Student: The target is L-rhamnose mutarotase from Pseudomonadota, and its site combines helices and loops.

Target sequence: MTHRHCFALDLIDQSQAVEAYEAWHRPGKTPAEVITFFRNQGVEDLQIFRAGNRLFMILDLCDEVSAEDFANAGNGAGVMKAWEDKMSAYQQPIVFGSVASQTPSQSWVVMSELFNFKGHL

Starting minibinder: SEPATAERALKLLEEQGGAPGLDAAIDEVLRAERSGEVDFAEMQRLLRLVVERFIEMEKEAAARQ

Backbone model:
Amino acid sequence: MTHRHCFALDLIDQSQAVEAYEAWHRPGKTPAEVITFFRNQGVEDLQIFRAGNRLFMILDLCDEVSAEDFANAGNGAGVMKAWEDKMSAYQQPIVFGSVASQTPSQSWVVMSELFNFKGHL
Amino acid sequence: SEPATAERALKLLEEQGGAPGLDAAIDEVLRAERSGEVDFAEMQRLLRLVVERFIEMEKEAAARQ
């Protein structure tokens, strides 16, 4: 059984930087130690989608692992630091409306579930 | 130092160009932080500098086409 978590983030809005970011996520380009870290932390699946410069991540964690547990494990793992620092070069914070939020610069924003079809059974 | 790291990273970016040049420049900045030559805040500024320069270079190349 898994729980699904969804996140949003922006890329720097320049086509060549977007293309470079995408290239890093192709099979064989993402460092193997990052993939192993995800596997060891109970990641059942992780997908990242893009529309323009907006990213959408779907993270399926096994029931025993909360999103907080996963984030805490990543913060304590040096293997993830190099990868996340590198990816941060391509990323920028999402700006909501005309008022800047107090969101950490490159952090993925947790998305609240608005609608769940199965919940209406 | 931050200026010395900037010089090396930007040279890699300009010499290689394109996405390979961007990747090489980013890796140089990360290496400098791992070795203690720059700290975390300096690294973040340098990553922004490299990406901003890359964007300038790509816009210049597009304008010449």

How do they meet?

Tutor: Binder helices 2 and 3 lie against the target, around its K86, A89 and Q16. All structures and outcomes here are predictions, with no experiments behind them. Each round changes the parent sequence, meaning the best binder so far.

Student: The first round makes L22F, D23E and I55V. Binder L22 touches target Y90, I55 touches Q14, and D23 meets W24 and salt-bridges K86. Does the binder become less sticky?

Tutor: Yes, it is predicted to be less sticky, with no reliable placement. Larger side chains may crowd helix 2, but no change is isolated.

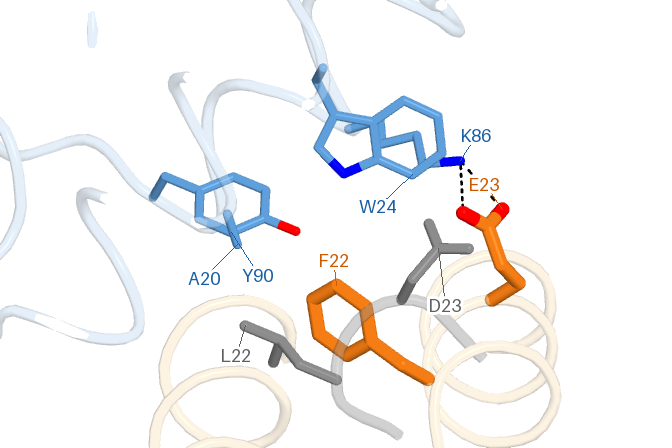
L22F and D23E are shown with old side chains gray, new ones orange, and target W24, K86 and Y90 blue. These views use one predicted model apiece and draw its polar contacts as dashes; some don't hold up in repeat predictions, and the text doesn't count them.

Student: Binder L47 rests on target A89, and E58 on Q16. Do L47S and E58N improve affinity?

Tutor: No, predicted affinity drops, and the docking is uncertain. Serine may be too small and polar to cover A89, though E58N could contribute.

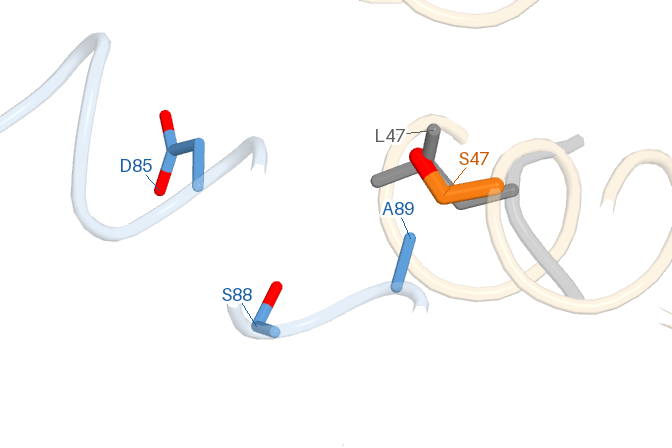
L47S is shown with target D85, S88 and A89.

Student: Could D23L alone boost binding, replacing the aspartate against target W24 and K86?

Tutor: No, it is expected to reduce binding sharply, leaving no dependable arrangement. Leucine cannot pair with lysine's positive charge, which suggests the salt bridge matters.

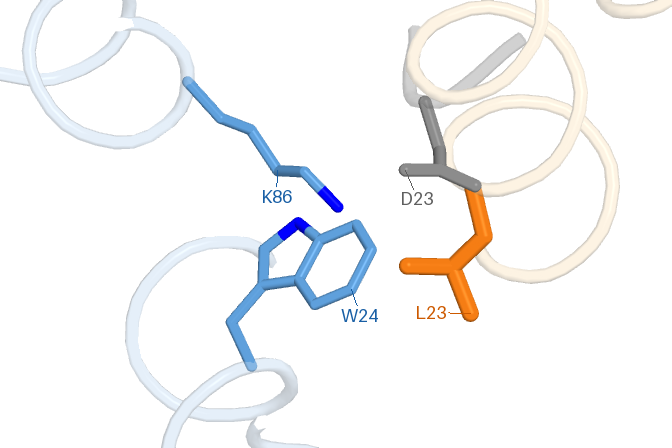
D23L is shown with target W24 and K86.

Student: Binder L47 and V51 both touch target A89, and V51 also meets I12. Is the binder less sticky with L47Q and V51E?

Tutor: Yes, far less in the prediction, with no clear fit. Polar groups probably suit this hydrophobic patch poorly.

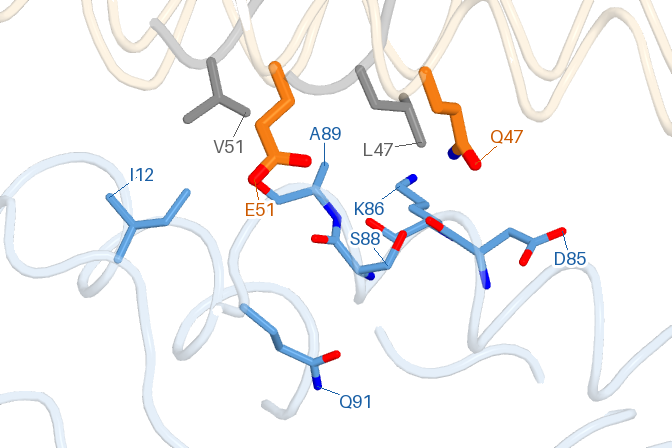
L47Q and V51E appear with target I12, S88 and A89.

Student: Binder F40 grazes target K81 and D85, while L49 has no regular partner. Do F40E and L49R improve affinity?

Tutor: No, computed affinity falls steeply, and placement is unresolved. The old contacts hardly explain this; the new charges might disturb the binder's own fold.

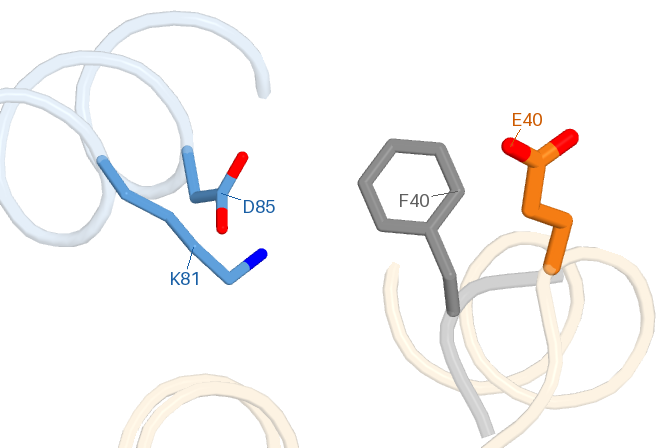
F40E is overlaid on the parent's pose with target K81 and D85.

Student: Could D27N, L47K and F54V boost binding? Binder D27 salt-bridges target K86, L47 touches A89, and F54 covers Q16 and A17.

Tutor: No, modelled binding is much weaker, without a convincing complex. Losing a charge pair and losing hydrophobic packing could both contribute.

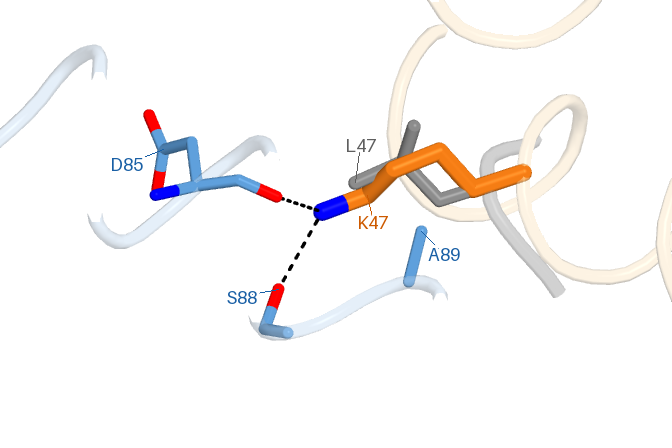
L47K appears with target D85, S88 and A89.

Student: With just L47V, opposite target A89, does the binder become less sticky?

Tutor: Yes, it is predicted to be far less sticky, with no trustworthy docking. Valine is hydrophobic but shorter and less suited to helices, so reach or shape probably counts.

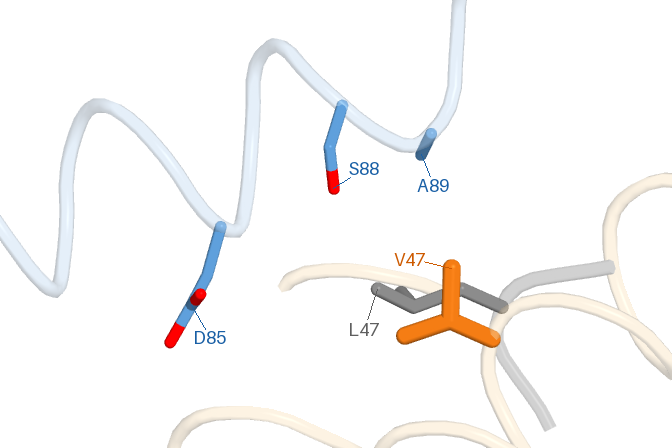
L47V appears with target D85, S88 and A89.

Student: Does F54M, replacing the ring against target Q16 and A17, improve affinity?

Tutor: No, predicted affinity drops, and the binder's position is uncertain. Flexible methionine may be a poor substitute for a flat ring.

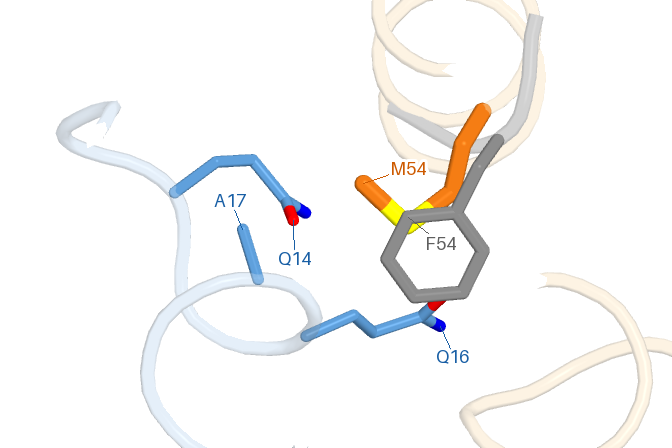
F54M is shown with target Q14, Q16 and A17.

Student: Binder L22 touches target Y90, and D27 pairs with K86. Could L22F with D27E boost binding?

Tutor: No, computed binding falls sharply, with no settled arrangement. The charge is preserved, so added bulk or length is the likelier problem.

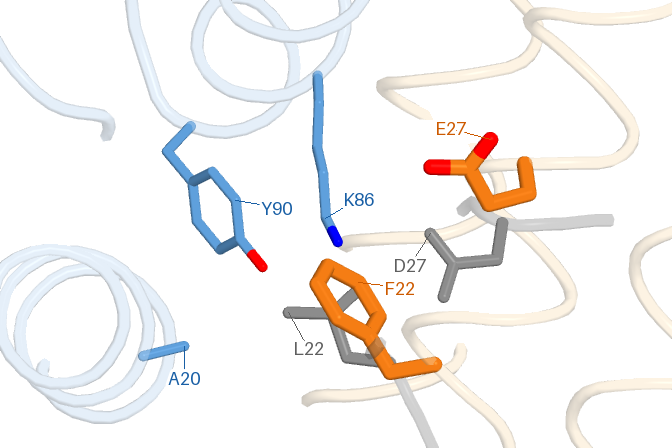
L22F and D27E appear with target A20, K86 and Y90.

Student: Binder A19 only brushes target A20. Does A19V make it less sticky?

Tutor: No, it is predicted to be stickier, and A19V enters the parent sequence. V19 has no persistent target contact; binder I55 gains target Q16, while V51 loses I12. These shifts don't clearly explain the gain.

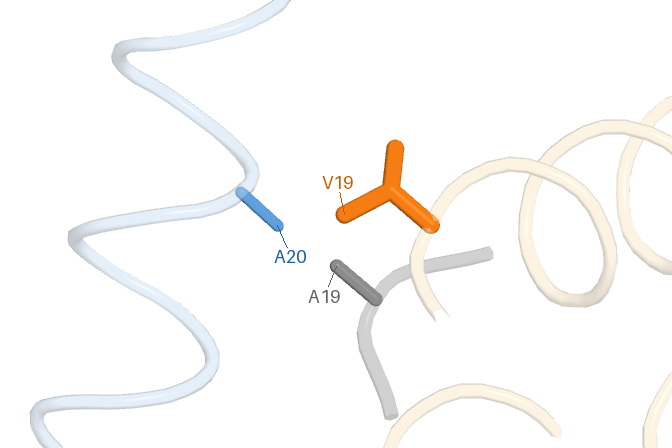
A19V is shown with target A20.

Student: Do D23I, L30Q and F40I improve affinity? Here binder D23 touches target W24, L30 lies against D85 and K86, and F40 skims K81 and D85.

Tutor: No, predicted affinity drops greatly, and no reliable complex emerges. Removing the acid or making position 30 polar could each be responsible.

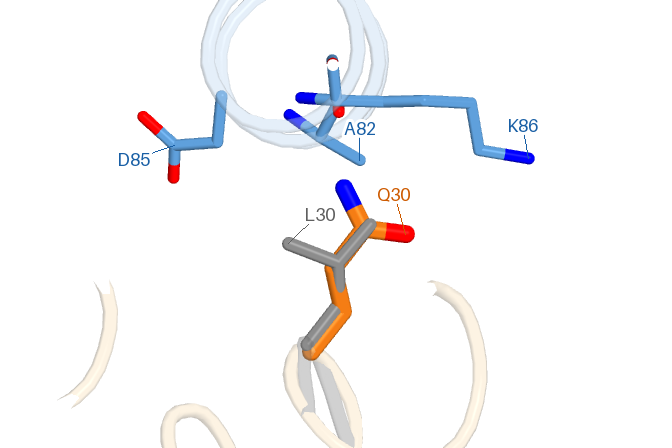
L30Q is overlaid on the parent's pose with target A82, D85 and K86.

Student: Could Q44Y and K59E boost binding? Binder Q44 has no consistent partner, while K59 hydrogen-bonds to target Q14 and leans on Q16.

Tutor: No, binding is expected to weaken greatly, with placement unclear. Glutamate may fail to replace lysine's contacts, or tyrosine may crowd the interface.

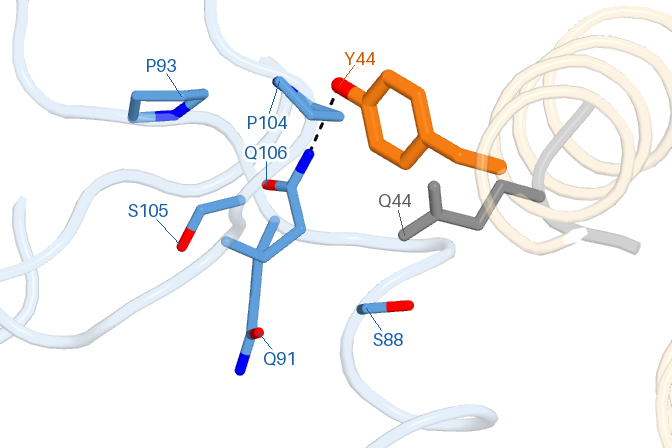
Q44Y appears with target S88, Q91, P93 and Q106.

Student: Binder M43 rests on target D85, while R34 and E52 make no lasting target contact. Is the binder less sticky with R34Y, M43K and E52Y?

Tutor: No, it is modelled as stickier, and all three join the parent sequence. Y34 hydrogen-bonds to target D85, Y52 packs against I12, and K43 only grazes D85. Binder I26 picks up target A89, while E33 loses its salt bridge to K81. The tyrosines plausibly widen the interface, though neither is tested alone.

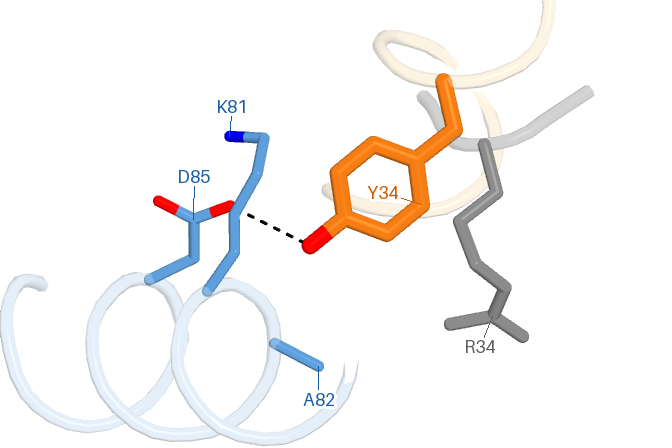
R34Y is shown with target K81, A82 and D85.

Student: Binder I26 nestles among target K86, A89 and Y90, and L47 touches A89. Do I26T and L47F improve affinity?

Tutor: No, predicted affinity plunges. F47 still meets target A89, but T26 merely brushes K86, suggesting that lost packing at position 26 is costly.

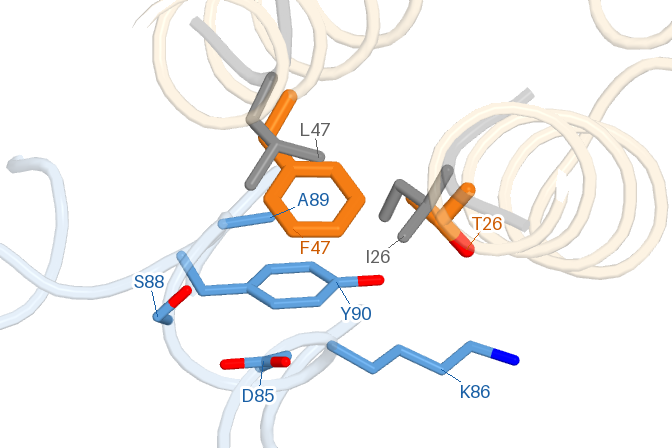
I26T and L47F appear with target K86, S88, A89 and Y90.

Student: Could D23Y boost binding, where the aspartate touches target W24 and pairs with K86?

Tutor: No, computed binding is far weaker. Tyrosine keeps the W24 contact but loses the salt bridge, again suggesting that packing cannot replace this acid.

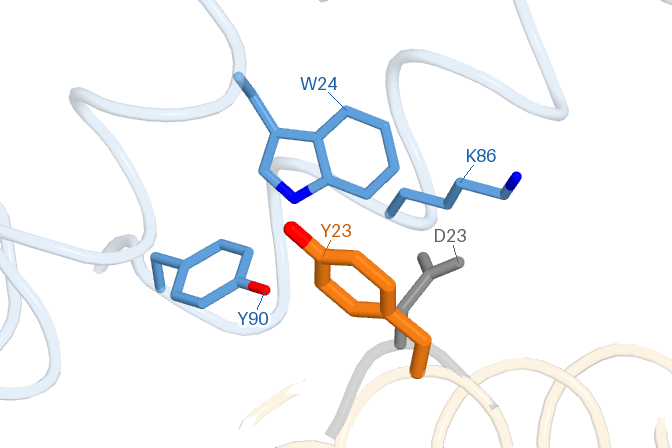
D23Y is shown with target W24, K86 and Y90.

Student: Binder L47 touches target A89, and F54 now rests on Q16. Do L47F and F54W make the binder less sticky?

Tutor: No, it is predicted to be stickier, and both enter the parent sequence. F47 spans target S88 and A89, while W54 keeps Q16. Larger aromatic surfaces may fit more fully, though the credit is inseparable. This also points toward I26T as the earlier liability.

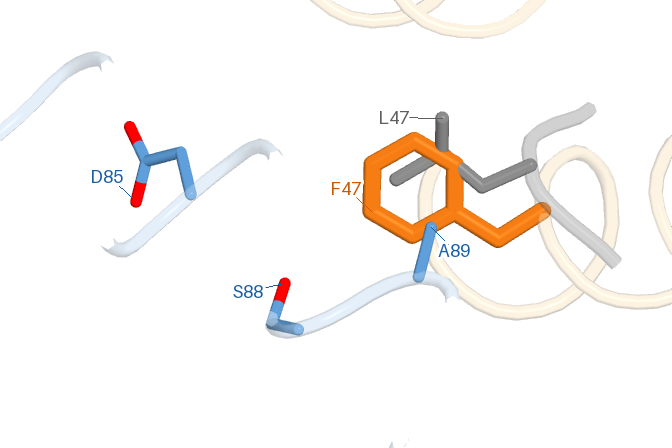
L47F appears with target D85, S88 and A89.

Student: Do Q44Y and K59E improve affinity in this parent sequence? Binder Q44 now skims target Q106, and K59 still hydrogen-bonds to Q14 and touches Q16.

Tutor: No, predicted affinity again drops steeply, with no dependable docking. Losing lysine's contacts remains a plausible cause, but so does adding tyrosine.

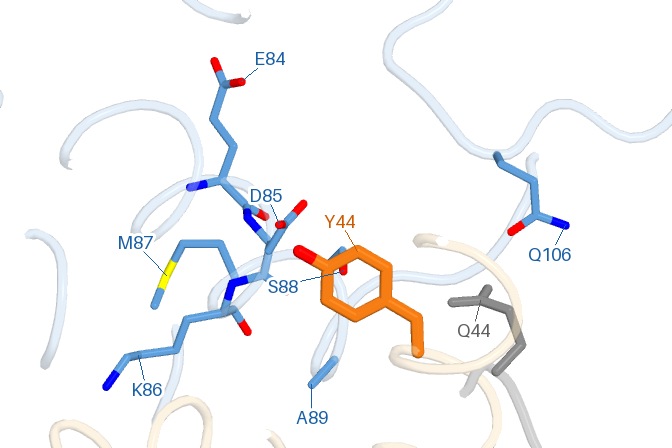
Q44Y is overlaid on the parent's pose with target D85, S88 and Q106.

Student: Which design comes out best overall?

Tutor: The one carrying A19V, R34Y, M43K, L47F, E52Y and F54W. Its interface is confidently modelled, and its predicted binding is far better than the starting binder's.

Final sequence: SEPATAERALKLLEEQGGVPGLDAAIDEVLRAEYSGEVDFAEKQRLFRLVVYRWIEMEKEAAARQ

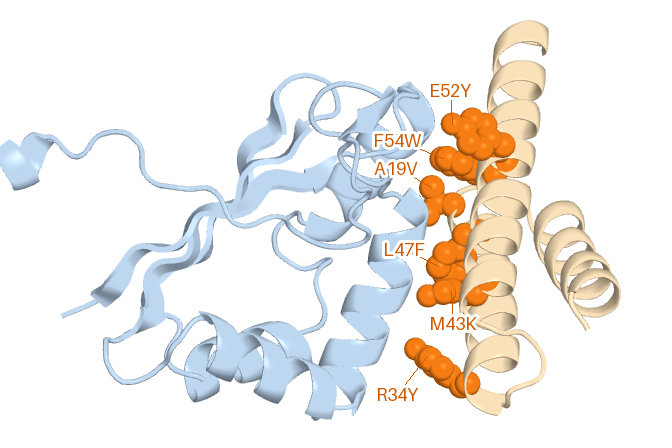
The final complex shows the target pale blue, the binder pale orange, and side chains that differ from the start as orange spheres.

Student: What does this target want from a binder?

Tutor: The predictions favor a hydrophobic center with polar contacts around it. On binder helix 2, L22, I26 and L30 cover target D85, K86, A89 and Y90, while the short acids D23 and D27 pair with K86. The evidence is clearest for D23.

On helix 3, they favor a large hydrophobic residue at 47 against target A89, V51 and Y52 against I12, and an aromatic ring at 54 against Q16. Binder I55 packs against target Q14 and Q16. Hydrogen bonds run from binder Y34 to target D85, from R48 to the Q91 backbone, and from K59 to Q14.

They disfavor replacing binder D23, shrinking position 47 or removing the ring at 54. With less certainty, because the changes come in combinations, they also disfavor polar residues at 26, 30, 47 and 51, phenylalanine at 22, charges at 40 and 49, and Q44Y with K59E.